The starting design was a 65-residue minibinder, modeled against cytochrome c-554 from Rhodobacterales. Its second helix lay across the target's helices, with the following loop and third helix extending the interface.

Target sequence: MKLSALSVAAILAGTVLVQAQDADEVPAVVEARHGIMYNFSYSLSTLGDMAKGEVEYDAELAQAAADRLVTMSDINQTGLWPEGTSSEEIEASRALPAIWENMDDFLSGFGDLHEASMAMAEVAGDGQSALGAQMQGIGRSCGGCHEDYRMSNN

Starting binder: MLEDLTNEELAEELDELYEEIKELSDDPSDRAIIAAFRGLNPETTSKEQFIEAVEYMRKLLESVQ

Predicted starting complex, target first:
């Protein structure tokens, strides 16, 4: 039956067109990396705003933010940094190709943040001044990795 | 030069950099960096540590402009 063969061909063509329409989406792995950074940003803002005195110090919330940093800096990174997902291949990616040339060093940056986060978590419930004392170590761990592995607009 | 500033003046410089970068970028990694340098205490943070923070923040500002 000639109509049956045409119907099968139309279904296959429609399937291909649907898949092609998703070509401009940000890859899920890049979105996952952004989500990790959003969690860091939120937790650090909680601690930083309390340390600055812009938000009233709350020991339970400060401890929770510090504990979240400890957990998030120690997540399994396997599969989050596949080759071909740098700023050279994906507009939404800010990850420089240097990461894939220096993967062990790049991953050690999360280890540095994890150590600084554990130091914060030991004292986060002890008062506002304890937060201020520990913010510098966290900033150093973030700034060092960011300098080497994040794409600049310049 | 930054060595000529007091720790309180360096803290004010960090606050200005924070606000400028926050207005220019909603990128989560940029936001994590500026949050991480927030709240450095002029009484307990060394001048060397403040200068390091300002230099990181200035590099970040250049990268988002």
């Amino acid at each position: 039956m000639k109509l049956s063969a045409l119907s099968v061909a139309a279904i296959l063509a429609g399937t291909v067109l649907v898949q092609a329409q998703d070509a401009d989406e940000v890859p899920a792995v890049v979105e996952a990396r952004h989500g990790i950074m959003y969690n860091f940003s939120y937790s650090l803002s909680t601690l930083g705003d309390m340390a600055k005195g812009e938000v009233e110090y709350d020991a339970e919330l400060a401890q929770a933010a510090a504990d979240r940093l400890v957990t998030m800096s120690d997540i399994n990174q396997t599969g989050l940094w596949p080759e071909g997902t740098s700023s050279e291949e994906i507009e939404a990616s800010r990850a420089l190709p240097a990461i894939w040339e220096n993967m062990d060093d790049f991953l050690s940056g999360f280890g540095d943040l994890h150590e600084a986060s554990m130091a914060m978590a030991e004292v986060a419930g002890d008062g506002q001044s304890a937060l201020g004392a520990q913010m510098q170590g966290i900033g150093r761990s973030c700034g060092g990795c960011h300098e080497d592995y994040r794409m600049s607009n310049n | 030069m930054l060595e000529d500033l007091t720790n309180e003046e360096l803290a004010e410089e960090l606050d200005e950099l924070y606000e400028e970068i926050k207005e220019l970028s909603d990128d989560p990694s940029d936001r994590a960096i500026i949050a991480a340098f927030r709240g450095l205490n002029p009484e307990t943070t060394s001048k060397e540590q403040f200068i390091e923070a300002v230099e990181y923040m200035r590099k970040l500002l250049e990268s988002v402009q």

The binder's Ile33, Ala36 and Phe37 covered the target's surface between Ile138 and His146, flanked by salt bridges. All structures here were computed models, and every binding outcome was a prediction drawn from them. Each variant was built on the baseline, the best design so far, and its edits were carried forward only if it improved on that baseline.

The first variant changed asparagine 41 to aspartate and threonine 45 to valine, two loop residues without steady target contacts. Computed binding went up, and this became the baseline. Val45 packed against the target's Gln136, while Asp41 only grazed Gly132 and Ala133. Replacing a hydroxyl with a methyl may have improved packing, though neither edit was tested alone.

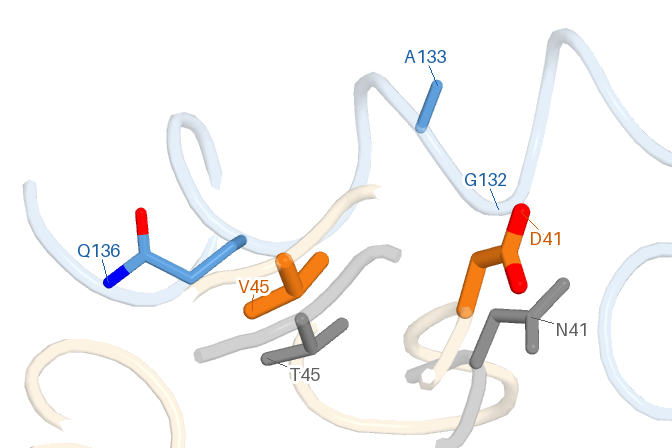
Asparagine 41 to aspartate and threonine 45 to valine near target Gly132, Ala133 and Gln136, with old side chains gray, new ones orange and target residues blue. Throughout, dashed lines are the polar contacts of just the one model drawn; only those that persist from model to model count as bonds in the text.

Next came alanine 36 to lysine and valine 45 back to threonine. The alanine had rested on target Leu44 and Ile138, the valine on Gln136. Predicted affinity decreased. Lys36 hydrogen-bonded to the backbone of target Ser141 but left Leu44, and Thr45 hardly reached Gln136. A long, charged side chain probably suited this nonpolar patch poorly.

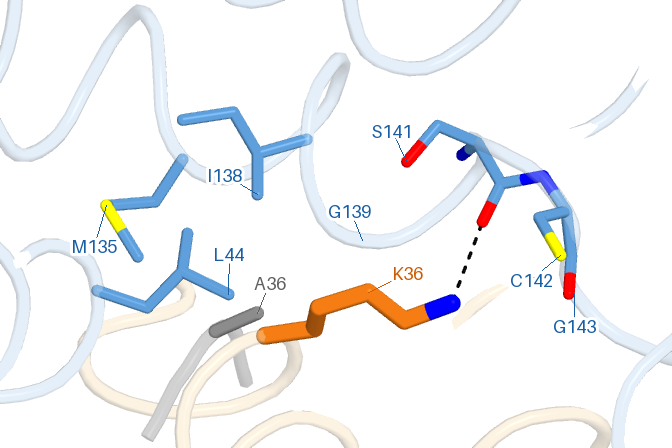
Alanine 36 to lysine among target Leu44, Ile138 and Ser141.

Aspartate 15 to tryptophan and arginine 38 to asparagine replaced residues that formed salt bridges, the first with target Lys52, the second with Asp49 and Glu54. The variant was predicted to bind far worse. Trp15 brushed Lys52 and Asn38 packed on it, but neither neutral residue could restore the charge pairing, the likely cost.

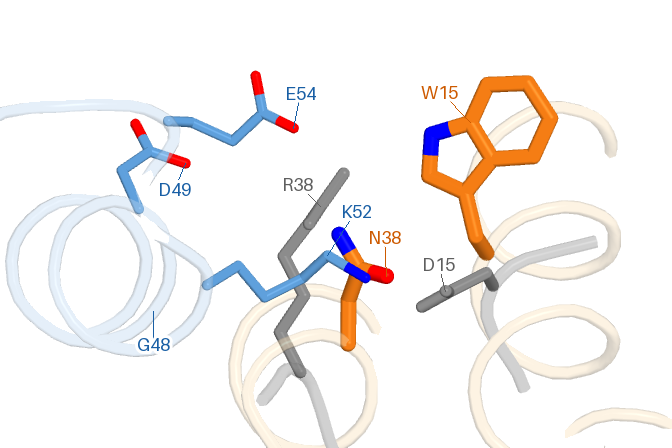
Arginine 38 to asparagine and aspartate 15 to tryptophan beside target Asp49, Lys52 and Glu54.

Another variant combined aspartate 27 to glutamate with alanine 32 to asparagine. Asp27 had bridged target Arg94 and Arg150, and Ala32 had sat against Ser41. The calculation strongly disfavored it. Glu27 kept only Arg94, while Asn32 added contacts with target Phe40 and Leu44. A lost salt bridge and a polar amide against hydrophobic groups could both have contributed.

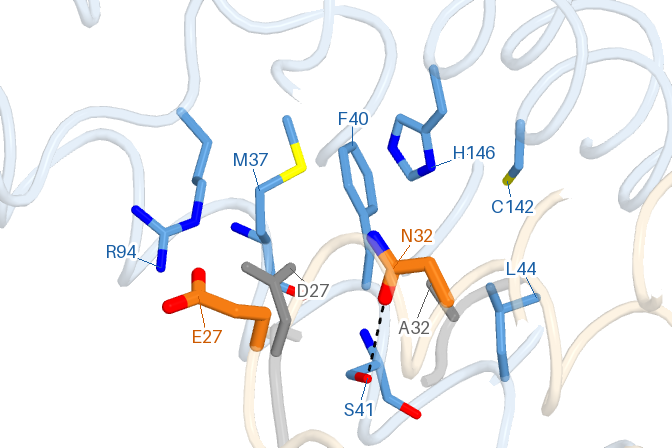
Alanine 32 to asparagine and aspartate 27 to glutamate with target Phe40, Ser41, Leu44 and Arg94.

Aspartate 27 to histidine altered the same arginine partner, alongside valine 64 to isoleucine, where the valine skimmed target Asn153 and Asn154. This pair came out behind in the prediction. His27 lay against Arg94 without a salt bridge, and Ile64 stayed peripheral. Together with the glutamate result, this suggested that a short acid fitted the arginines best.

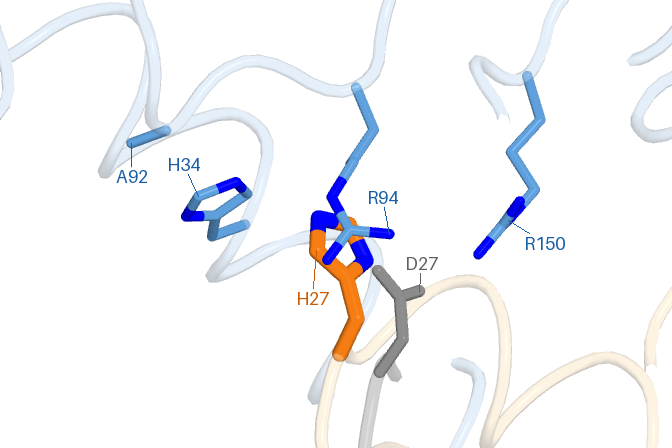
Aspartate 27 to histidine near target Arg94 and Arg150.

Alanine 36 to isoleucine, arginine 38 to phenylalanine and glutamine 65 to lysine came together. The old residues had touched, respectively, target Leu44 and Ile138, the Asp49 and Glu54 pair, and Asn154. Computed binding went down sharply. The model could not place the binder reliably, so crowding at position 36 and lost charge at 38 remained conjectures.

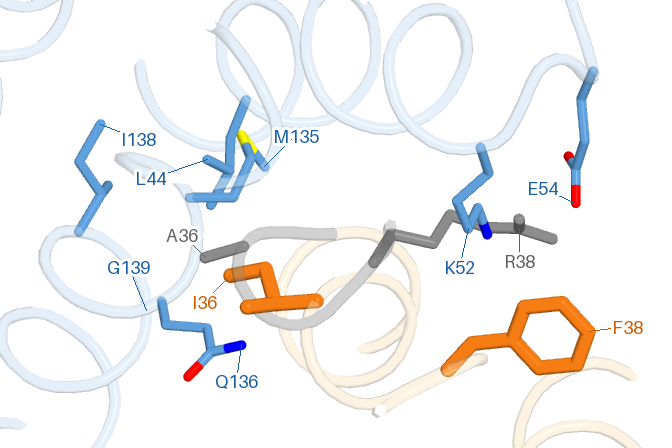
Alanine 36 to isoleucine and arginine 38 to phenylalanine with target Leu44, Lys52, Glu54 and Ile138.

Alanine 35 to phenylalanine was paired with leucine 40 to methionine. Ala35 had contacted target Leu44 and Ser45, and Leu40 had contacted Met135 and Gln136. Predicted affinity increased, giving a new baseline. Phe35 kept both partners, presumably covering more of their surface with its ring, while Met40 retained only Gln136. The two contributions could not be separated.

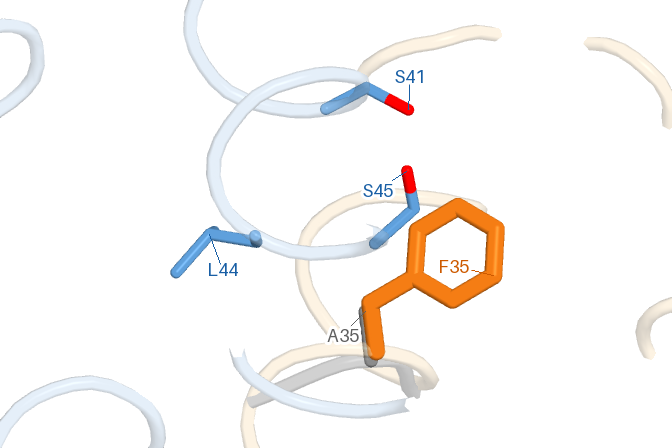
Alanine 35 to phenylalanine against target Ser41, Leu44 and Ser45.

In the third helix, the edits were glutamate 52 to aspartate and valine 64 to proline. Glu52 had bonded to target Gln136 and Arg140, while Val64 lay loosely by Asn153. The variant fell far behind in the prediction. Asp52 seemed too short to hold Arg140, and proline may have distorted the helix end, where binder Glu62 and Ser63 lost hydrogen bonds.

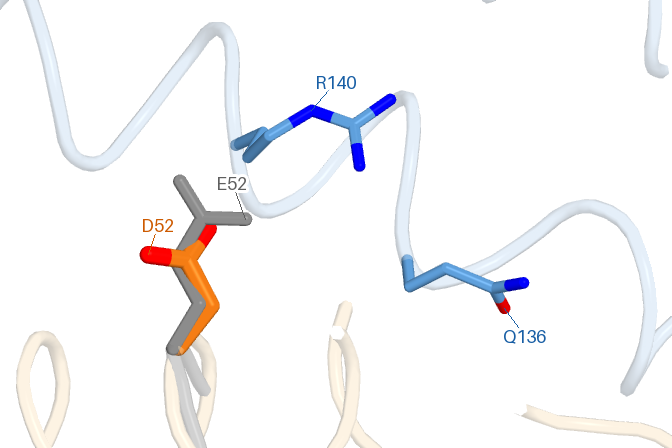
Glutamate 52 to aspartate near target Gln136 and Arg140.

Glutamate 52 to threonine, at the same Gln136 and Arg140 contact, accompanied isoleucine 33 to tyrosine, whose original side chain rested on target Cys142 and His146. Predicted affinity decreased greatly. Thr52 touched Arg140 without a salt bridge, and Tyr33 exchanged Cys142 for Gly143. The ring may have fitted less snugly than the branched chain.

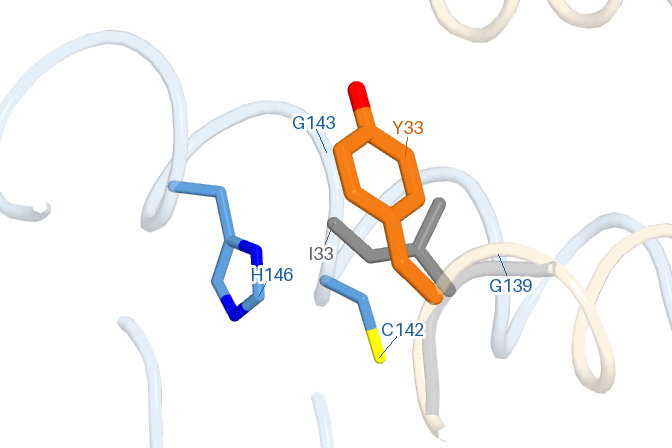
Isoleucine 33 to tyrosine beside target Cys142, Gly143 and His146.

Phenylalanine 37 to tyrosine modified a ring lying on target Gln136 and Gly139, while arginine 58 to glutamate changed a residue with no lasting target contact. The calculation favored this variant, which became the baseline. Tyr37 stayed on Gly139 and hydrogen-bonded to the backbone of target Arg140, and the binder's loop gained contacts with Gly132, Ala133 and Met135. The added hydroxyl plausibly helped, although Glu58, still off the interface, could have acted indirectly.

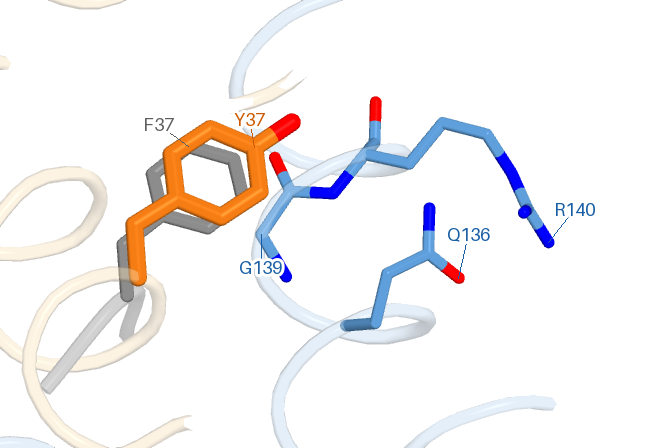
Phenylalanine 37 to tyrosine with target Gln136, Gly139 and Arg140.

The next edits were methionine 40 to arginine, aspartate 41 to tyrosine and serine 63 to valine. Met40 had packed on target Met135 and Gln136, Asp41 had made a backbone bond with Gly132, and Ser63 had bonded to Arg150 and Ser152 through Asn154. Computed binding dropped steeply. Arg40 added hydrogen bonds, but Tyr41 turned toward target Ala51 and Lys52, and Val63 kept only its bond to Asn153. Loosening both anchors probably outweighed the gains.

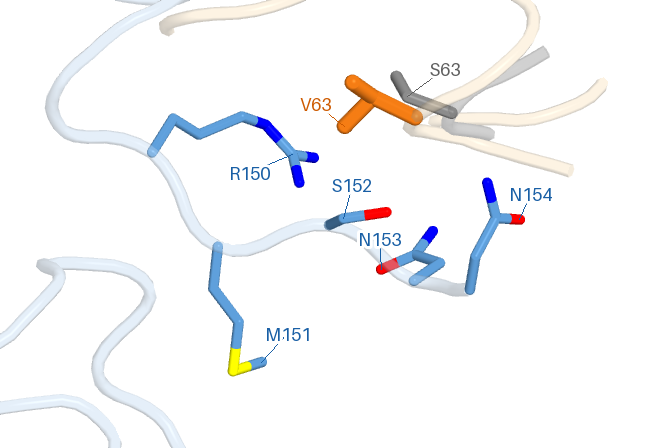
Serine 63 to valine beside target Arg150, Ser152, Asn153 and Asn154.

Aspartate 26 to lysine, at a glancing contact with target Tyr38, was combined with isoleucine 33 to alanine, where the isoleucine covered Cys142, Gly143 and His146. The result was predicted to bind much worse. Lys26 remained marginal, and Ala33 scarcely reached His146, probably leaving a gap in the interface's center.

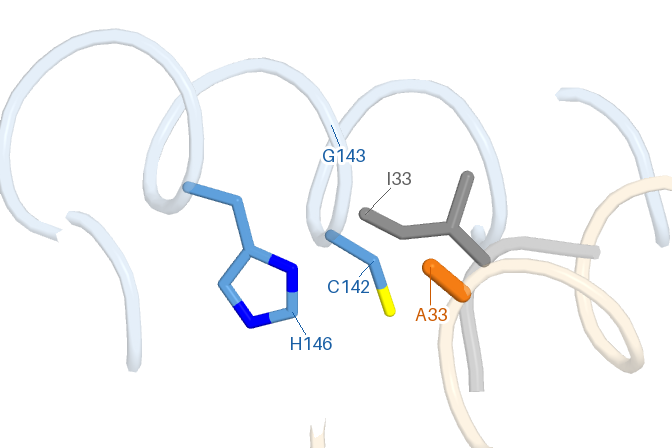
Isoleucine 33 to alanine with target Cys142, Gly143 and His146.

Aspartate 26 to lysine, again at the edge near target Tyr38, then joined glutamate 13 to isoleucine and glycine 39 to alanine. Glu13 had no steady partner, and Gly39 hovered near target Ala51, Lys52, Gly132 and Met135. This variant came out ahead in the prediction and became the baseline. Only Ala39 gained contacts, settling on target Gly48 and Met135, where its methyl likely filled a small space and steadied the helix. Lys26 was evidently tolerated, pointing to Ala33 as the previous variant's problem.

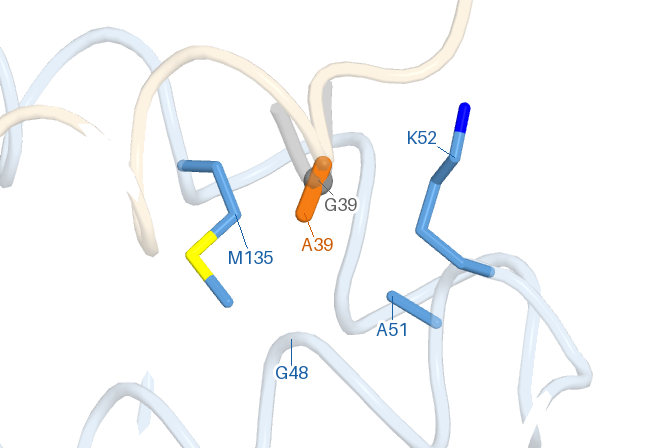
Glycine 39 to alanine between target Gly48 and Met135.

Alanine 39 to glycine removed that methyl from target Gly48 and Met135, together with glutamine 65 to asparagine at a faint contact with Asn154. Predicted affinity fell markedly. Gly39 lost the packing, while Asn65 was as peripheral as before, which supported a role for alanine without isolating it.

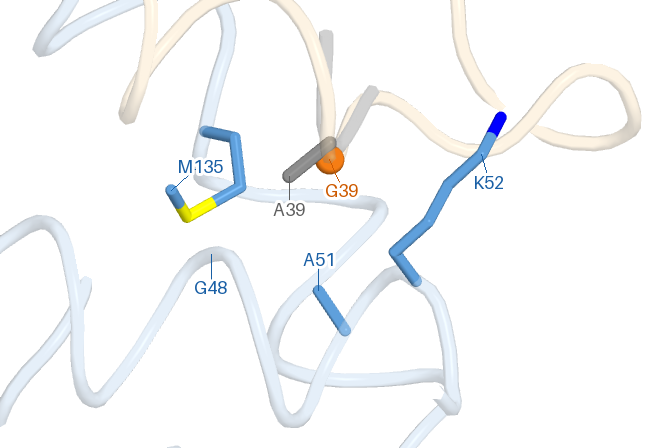
Alanine 39 to glycine near target Gly48, Ala51 and Met135.

Glutamine 65 to asparagine, by target Asn154, was also tried with valine 45 to histidine, replacing a side chain that leaned on Gln136. The calculation heavily disfavored the pair. His45 kept Gln136 and bonded to the backbone of target Ala133, but binder residues 39 to 41 each lost a contact. The larger ring may have displaced the loop, though Asn65, shared with the preceding variant, could not be cleared.

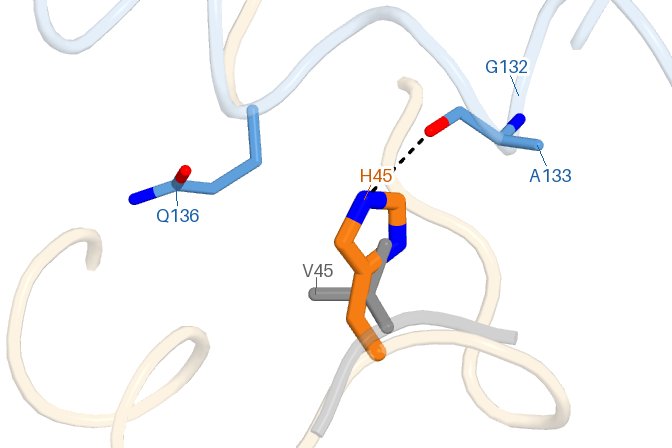
Valine 45 to histidine with target Gly132, Ala133 and Gln136.

Glutamine 49 to asparagine shortened a residue hydrogen-bonded to target Gln136, and valine 64 to lysine replaced one just brushing Asn153. Computed binding went down. Asn49 shifted its bond to target Arg140, and Lys64 brought positive charge close to Arg94 and Arg150. Repulsion may have unsettled neighboring Ser63, which lost two backbone bonds.

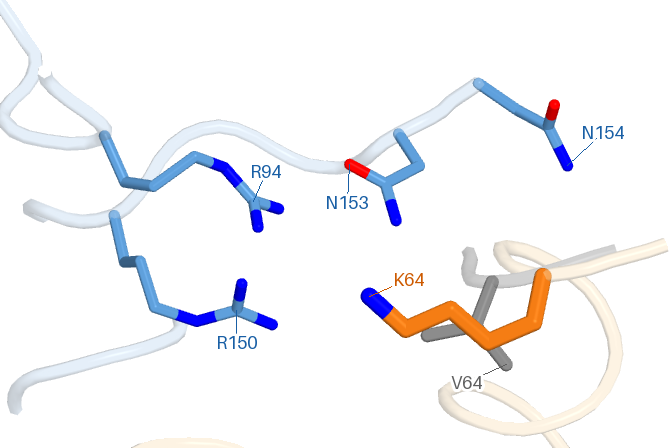
Valine 64 to lysine near target Arg94, Arg150 and Asn153.

The best design was therefore the baseline that introduced Ala39, carrying Ile13, Lys26, Phe35, Tyr37, Ala39, Met40, Asp41, Val45 and Glu58. It was predicted to bind far better than the start, with a confidently modeled interface.

Final binder: MLEDLTNEELAEILDELYEEIKELSKDPSDRAIIFAYRAMDPETVSKEQFIEAVEYMEKLLESVQ

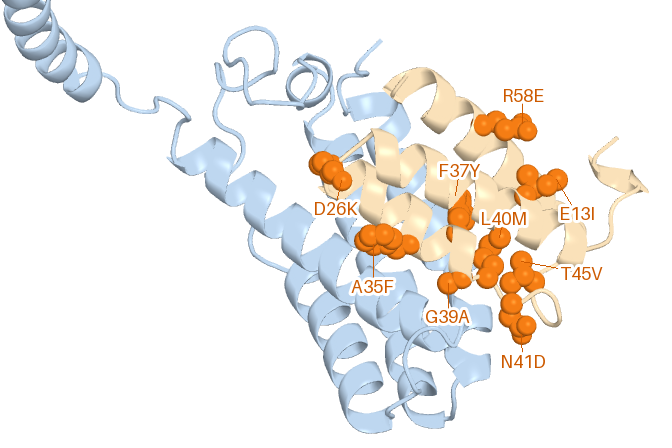
The final complex, with the target pale blue, the binder pale orange and side chains that differ from the start as orange spheres.

Although edits were always tested in groups, the predictions favored a closely fitted second helix: isoleucine at 33 over target Cys142 and His146, small alanines at 32, 36 and 39, phenylalanine at 35 over Leu44, and tyrosine at 37 reaching the Arg140 backbone. Around it they favored complementary charges, with binder Asp15 facing target Lys52, Asp27 facing Arg94, and Arg38 facing Asp49 and Glu54. Binder Met40, Val45 and Gln49 gathered around target Gln136, while Asp41 and Ser63 supplied backbone hydrogen bonds. The calculations argued against enlarging positions 32, 36 or 45, changing the size of Ile33, shortening Glu52, removing salt bridges, and placing proline or positive charge at 64. Extra hydrogen bonds did not rescue variants that gave up this fit.